Target, the plasmid stabilization system protein from Planctomycetia: MPRLRYSAESKEDLKQIARFIARDKPGAAHQWVQKLREKCRLVAEHPDVGDARPELGNRIRSTYVGSSVIFFRRIEGFLEIARVIRGDVDEPQI

Starting nanobody (both chains are numbered sequentially): QVQLVESGGGMVQPGGSLRLSCAASGFTFSSYGMSWVRRAPGKGPEWVSYIFARNGATLYADSVKGRFTISRDNAKNTLYLQMNSLKPEDTALYYCARYNLRRKKYDYWGQGTQVTVSS

In silico complex, binder last:
């Protein structure tokens, strides 16, 4: 089972998500970030989940937690969380 | 009718900077994610960076992270790549590409702009 690692960018992403939610719902911010972290741990256990994103190079995959998208990859025995991006569900780009 | 036209390439010494532009026309620019992709001499295409349509979030290849910044100006239909701390290995033809989410591939490409990093 690969070790879970957060990129510097994904750590900052989580902080910004927490700050955004806490502006209106402080207790909800903590709970949501914990849900995101829990999903990241599950991804490390099952690194083939979600959708492949070959257009992004670096063997990136993505998966959803509500309105957030987790981008991740396997590198040298790690499962790295590359970014955690807020957004509505799937956004069409066509 | 879809057109992507890159500019801003040139010759620069190691450690230097360049800013690439990609002028887009013939489609609703703000609705599409966009990438920069480069092709070094004798090599296949290498993805460099991506910027999402809606929220402007960005992704970078490890080889350029911390040195390159992708951005977009939806009002001017223009994609940018600010390249700092350039290295000889950044020498390549740089293309902007439009991502088609439905087809899960880049469907339109520019002609590319040459970046040469040499002392």
């Amino acid at each position: 089972m690969p070790r879970l690692r957060y990129s510097a960018e994904s750590k900052e992403d989580l902080k910004q998500i927490a700050r955004f939610i806490a502006r209106d719902k402080p207790g909800a911010a903590h709970q949501w970030v914990q849900k995101l972290r829990e999903k990241c741990r599950l991804v490390a256990e099952h690194p083939d989940v979600g959708d492949a994103r070959p257009e992004l190079g670096n063997r990136i995959r993505s998966t959803y937690v509500g309105s957030s998208v987790i981008f991740f990859r396997r590198i040298e025995g790690f499962l790295e969380i590359a970014r955690v991006i807020r957004g509505d569900v799937d956004e069409p780009q066509i | 009718q879809v057109q992507l036209v890159e500019s801003g390439g040139g010759m620069v010494q190691p450690g230097g900077s360049l800013r690439l532009s990609c002028a887009a026309s013939g489609f609703t620019f703000s609705s599409y994610g966009m990438s920069w992709v480069r092709r070094a001499p004798g090599k296949g295409p290498e993805w460099v960076s991506y910027i999402f349509a809606r929220n402007g979030a960005t992704l970078y290849a490890d080889s350029v992270k911390g040195r390159f910044t992708i951005s977009r100006d939806n009002a001017k239909n223009t994609l940018y790549l600010q390249m700092n701390s350039l290295k000889p290995e950044d020498t390549a033809l740089y293309y902007c590409a439009r991502y088609n989410l439905r087809r899960k591939k880049y469907d339109y490409w520019g002609q590319g702009t040459q970046v040469t990093v040499s002392s």

All structures here are computed, and every effect on binding is a prediction drawn from them rather than a measurement.

## Candidate 1: Tyr32His

Carrying Tyr32His, the binder is predicted to attach to the target about as firmly as before. In CDR1, Tyr32 rests against target Gln93, which the smaller histidine only grazes, and binder Lys65 also loses contact with target Glu9. Neither contact appears to contribute much here. The starting design remains the parent sequence.

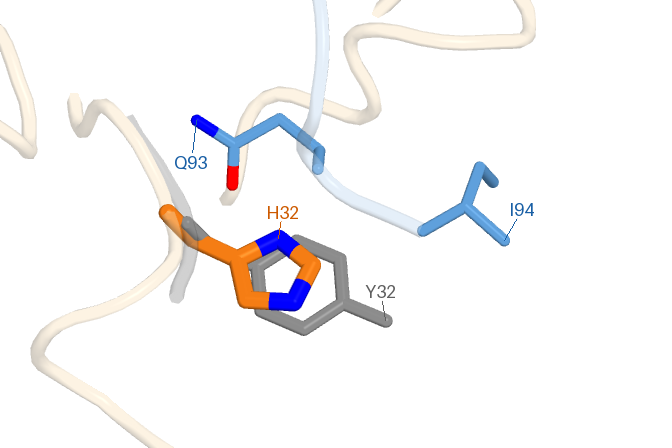
Tyr32His near target Gln93 and Ile94, with the old side chain in gray, the new one in orange and target residues in blue. Throughout, dashed lines are the polar contacts of just the one model drawn; only those that persist from model to model count as bonds in the text.

## Candidate 2: Ser31Asn/Lys104Arg

Modelling indicates that Ser31Asn/Lys104Arg strengthens the interface. In CDR3, Lys104 has no stable partner, whereas Arg104 lies against target Asp51 and forms a salt bridge with it, despite the nearby positive charge of target Arg53. Binder position 31, in CDR1, makes only glancing contact as either residue. Elsewhere, binder Asn55 loses a hydrogen bond to the backbone of target Arg86.

The new salt bridge is the likelier source of the gain, although this pair does not separate the two effects. Both mutations enter the parent sequence.

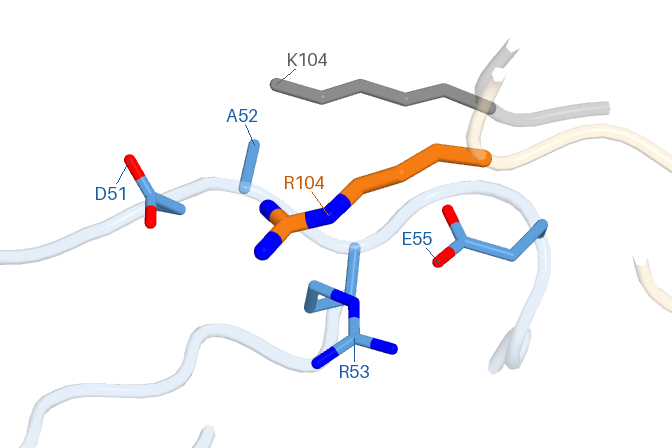
Lys104Arg with target Asp51, Arg53 and Glu55.

## Candidate 3: Phe52Pro

The predicted affinity of the Phe52Pro variant comes out far behind that of the parent sequence. Phe52, in CDR2, sits against target Phe71, and the variant cannot be placed reliably on the target. Proline removes the aromatic ring and restricts the backbone, and either change could be responsible. The mutation is dropped.

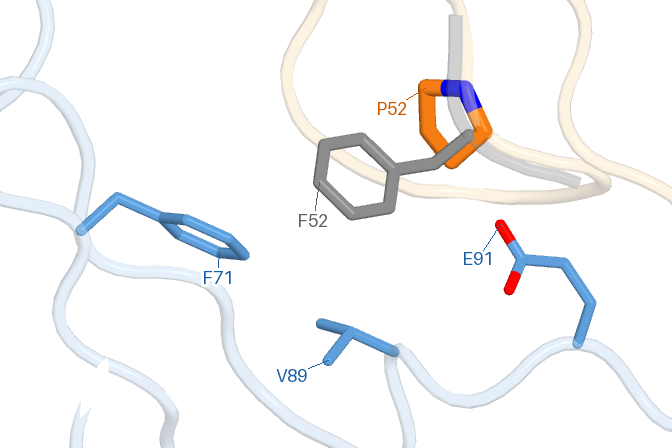
Phe52Pro laid onto the earlier design's pose, with target Phe71, Val89 and Glu91.

## Candidate 4: Ala53Lys

With Ala53Lys, the binder is expected to hold the target about as firmly as the parent sequence does. Neither residue makes a lasting target contact from this CDR2 position, which probably explains why a long, charged side chain makes little difference. Ala53 stays.

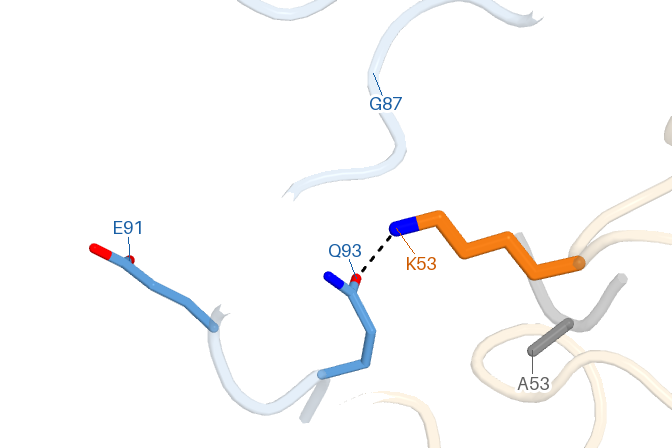
Ala53Lys with target Gly87, Glu91 and Gln93.

## Candidate 5: Leu101Gly

Carrying Leu101Gly, the binder is predicted to attach more firmly. Leu101, in CDR3, presses against target Asp90 and Glu91, while glycine only brushes target Asp90 and Pro92. A hydrophobic side chain is a poor partner for two carboxylates, so its removal may relieve an unfavorable contact or let the loop settle differently. Gly101 is carried forward.

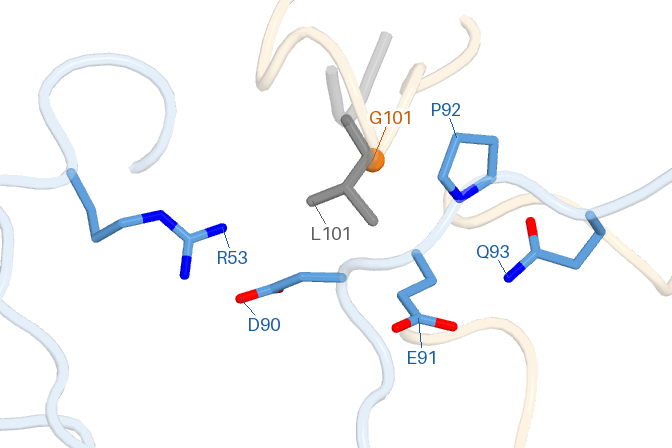
Leu101Gly with target Asp90, Glu91 and Pro92.

## Candidate 6: Phe52Ile/Arg54His

Modelling indicates that Phe52Ile/Arg54His greatly weakens the interface. In the parent sequence, CDR2 sets Phe52 against target Phe71, Ile85 and Val89, and Arg54 against the same valine. The variant has no dependable binding geometry. Poorer filling of this hydrophobic patch is plausible, but neither mutation can be blamed alone, and neither is kept.

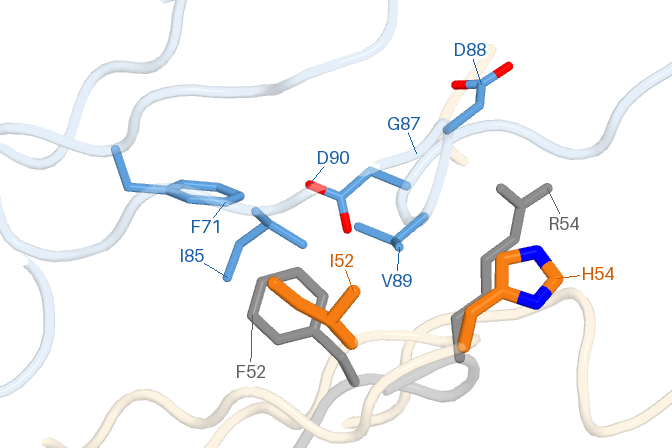
Phe52Ile/Arg54His with target Phe71, Ile85, Asp88 and Val89.

## Candidate 7: Leu59Arg/Gly101Pro

The computed affinity of the Leu59Arg/Gly101Pro variant falls far below that of the parent sequence. Leu59, in CDR2, contacts target Leu56 and Arg83, so arginine would bring positive charge beside both a hydrophobic residue and a like charge. Proline would also stiffen CDR3 where Gly101 skims the target. Both explanations are tentative because no reliable complex emerges, and the pair is discarded.

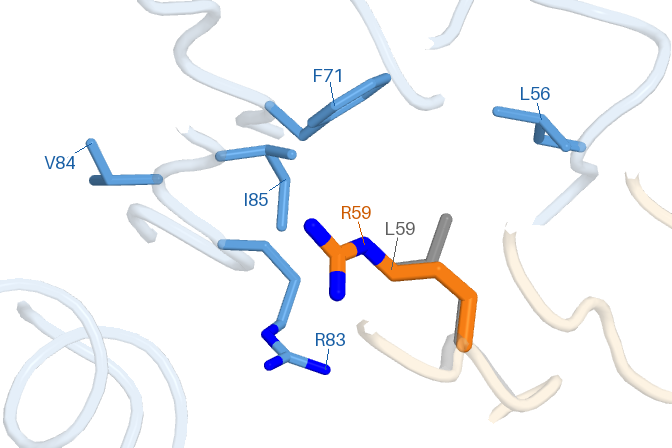
Leu59Arg laid onto the earlier design's pose, with target Leu56, Phe71 and Arg83.

## Candidate 8: Phe52Val

With Phe52Val, the binder is expected to hold the target far less firmly. The ring that spans target Phe71, Ile85 and Val89 is gone, and the variant's placement is uncertain. Valine is nonpolar but short and branched, suggesting that this patch needs reach and shape as well as hydrophobicity. Phe52 is retained.

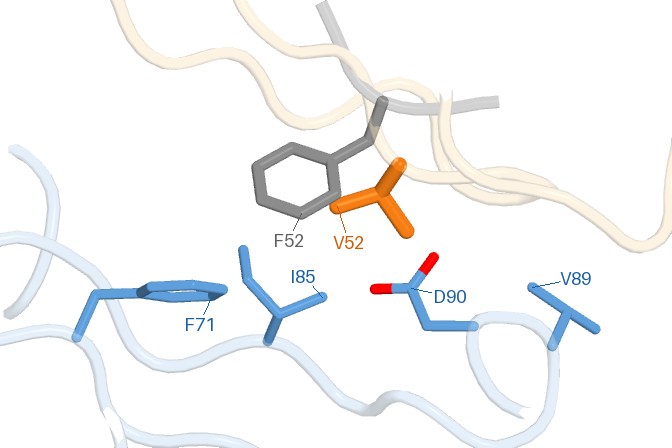
Phe52Val with target Phe71, Ile85 and Val89.

## Candidate 9: Asn55Thr

Carrying Asn55Thr, the binder is predicted to attach more firmly. In CDR2, Asn55 only skirts target Ile85 and Arg86. Thr55 instead sits against target Asp90 and hydrogen-bonds to it through both backbone and side chain, its hydroxyl being a good partner for an acidic residue.

Backbone hydrogen bonds also appear from binder Arg54 to target Asp90 and from binder Asp62 to target Asn58, suggesting a better fit beyond the mutated site. Thr55 joins the parent sequence.

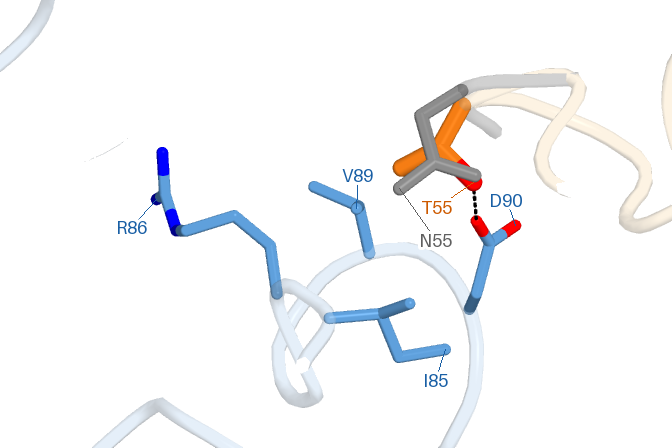
Asn55Thr with target Ile85, Arg86 and Asp90.

## Candidate 10: Tyr99Asn

According to the model, Tyr99Asn sharply weakens the interface. Tyr99, in CDR3, hydrogen-bonds to target Arg53 and Glu55 and leans on the latter. Asparagine still touches that glutamate and bonds to its backbone, but loses the link to the arginine, probably because it is too short. Added contacts elsewhere, such as binder Trp47 with target Asn58, do not compensate. Tyr99 stays.

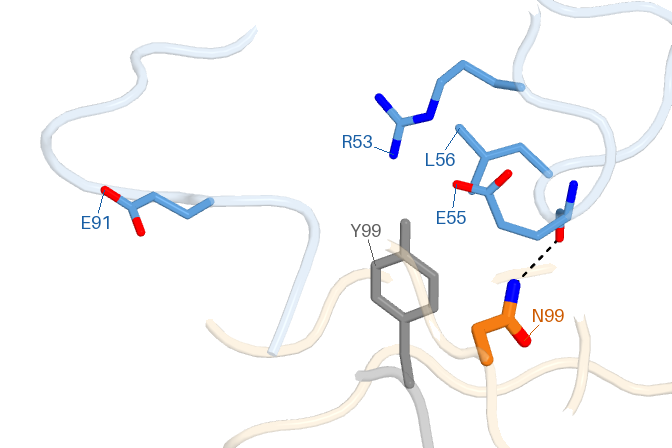
Tyr99Asn with target Arg53, Glu55 and Leu56.

## Candidate 11: Thr58Trp/Arg104Glu

The predicted affinity of the Thr58Trp/Arg104Glu variant comes out behind that of the parent sequence. In CDR2, Trp58 keeps the threonine's backbone hydrogen bond to target Arg83 and adds contact with target Glu9. In CDR3, Glu104 loses the salt bridge to target Asp51 and scarcely reaches target Glu55. Losing that ion pair is the likelier cause, though the effects are not separated. Neither mutation is kept.

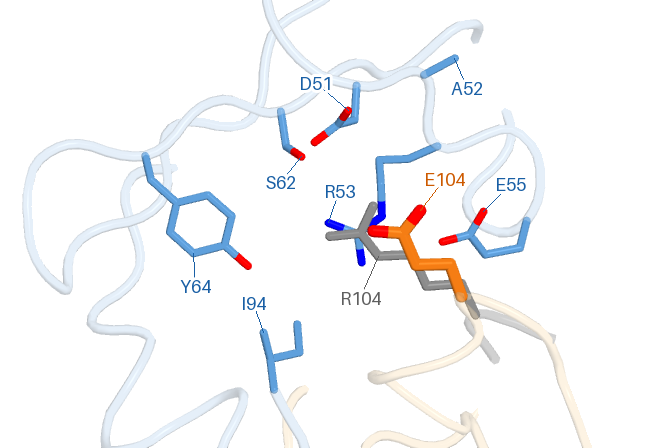
Arg104Glu with target Asp51, Arg53 and Glu55.

## Candidate 12: Tyr50Met/Phe52His

With Tyr50Met/Phe52His, the modelled binder holds the target far less firmly. Met50 preserves the tyrosine's contact between CDR2 and target Leu56. His52, however, touches target Ile94 in place of Phe71, Ile85 and Asp90, and binder Arg54 and Thr55 lose their backbone hydrogen bonds to that aspartate. The smaller, more polar ring may fail to anchor the loop, although methionine could share the blame. Both mutations are dropped.

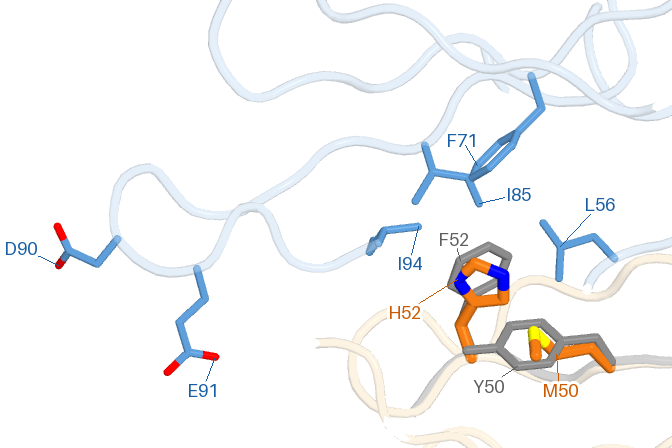
Tyr50Met/Phe52His with target Leu56, Phe71, Ile85 and Ile94.

## Candidate 13: Arg104Ser

Carrying Arg104Ser, the binder is predicted to attach much less firmly. Serine gives up both the salt bridge to target Asp51 and the contact with target Arg53. The hydrogen bonds from binder Arg54 and Thr55 to target Asp90 also disappear. This single mutation supports a substantial role for Arg104, which is retained. The milder loss in candidate 11 may reflect compensation by Trp58 or the survival of those hydrogen bonds.

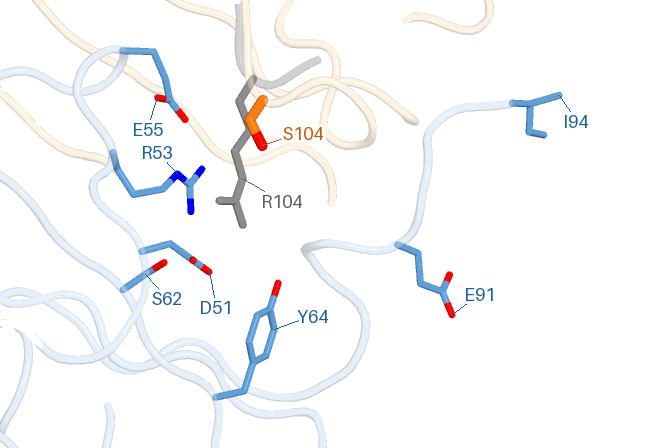
Arg104Ser with target Asp51, Arg53 and Glu55.

## Candidate 14: Ala57Gln

Modelling indicates that Ala57Gln greatly weakens the interface. Ala57, in CDR2, lightly touches target Arg83 and Ile85. Glutamine packs against both and hydrogen-bonds to target Asp13 and the backbone of target Val84. Meanwhile, target Asp90 loses its contact with binder Phe52 and its bonds to the backbones of binder Arg54 and Thr55. The larger side chain may gain its local contacts by displacing the rest of the loop. Ala57 stays.

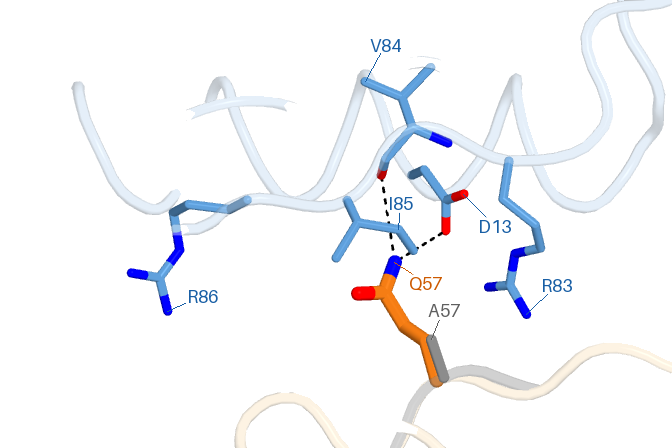
Ala57Gln with target Asp13, Arg83, Val84 and Ile85.

## Candidate 15: Arg54Gly/Lys105Arg

The computed affinity of the Arg54Gly/Lys105Arg variant comes out about even with that of the parent sequence. Binder Arg54 rests on target Val89 and makes a backbone hydrogen bond to target Asp90, whereas glycine only grazes them. Binder Ala53 may make up the difference, gaining a backbone-to-backbone bond with that aspartate and a contact with target Pro92. Position 105, in CDR3, has no consistent partner as either residue. The parent sequence is unchanged.

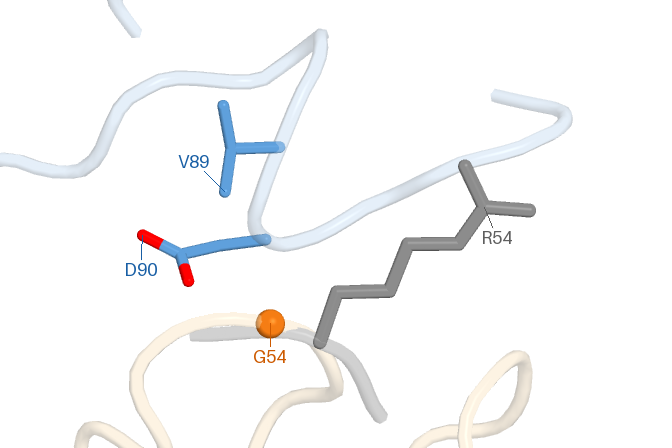
Arg54Gly with target Val89 and Asp90.

## Candidate 16: Phe52Tyr

With Phe52Tyr, the binder is expected to hold the target far less firmly. The ring still meets target Phe71 and Ile85 but trades target Asp90 for Val89. Binder Thr55 loses a hydrogen bond to target Asp90, and in the framework, Asp62 and Lys65 lose their links to target Asn58 and Glu9, respectively. Even one added hydroxyl appears enough to shift how the binder sits. Phe52 is retained.

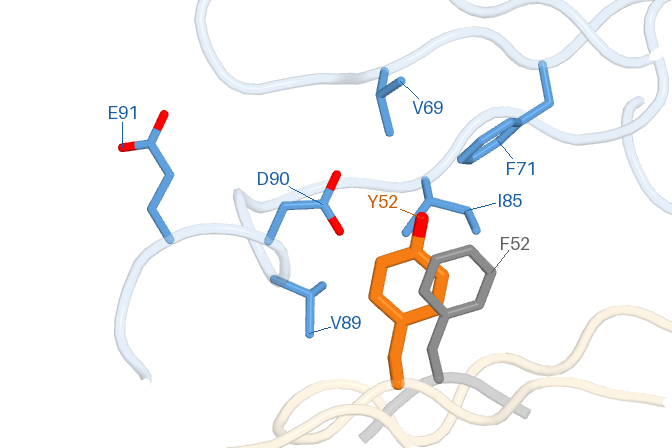
Phe52Tyr with target Phe71, Ile85, Val89 and Asp90.

## Overall best design

The best design is candidate 9, which carries Ser31Asn/Asn55Thr/Leu101Gly/Lys104Arg. It is predicted to bind far better than the starting nanobody, and its interface is modelled with confidence.

Final sequence: QVQLVESGGGMVQPGGSLRLSCAASGFTFSNYGMSWVRRAPGKGPEWVSYIFARTGATLYADSVKGRFTISRDNAKNTLYLQMNSLKPEDTALYYCARYNGRRRKYDYWGQGTQVTVSS

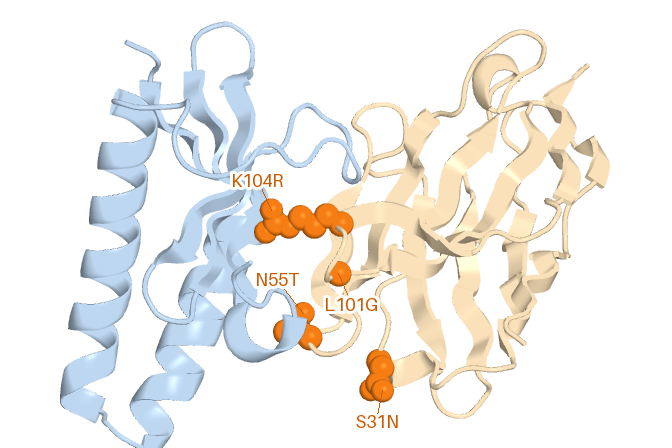
The whole final complex, with the target in pale blue, the binder in pale orange and side chains that differ from the start as orange spheres.

## What the target wants from a binder

In CDR2, the predictions favor phenylalanine at position 52 against target Phe71 and Ile85, a threonine at 55 that hydrogen-bonds to target Asp90, and a small residue at 57. In CDR3, they favor a tyrosine at 99 that reaches target Arg53 and Glu55, glycine over leucine at 101, and an arginine at 104 paired with target Asp51.

Binder Trp47, Tyr50 and Leu59 provide hydrophobic cover for target Leu56, and binder Tyr106 bonds to the backbone of target Glu55. Framework Asp62 and Lys65 form salt bridges with target Arg73 and Glu9, respectively. None of these binder residues is mutated alone, so their individual importance is uncertain. Binder positions 32, 53, 54 and 105 each tolerate at least one substitution.

The predictions disfavor replacing binder Phe52, even with tyrosine, as well as shortening Tyr99 or removing the charge of Arg104. They also disfavor added bulk at binder position 57, where new contacts come with the loss of hydrogen bonds to target Asp90.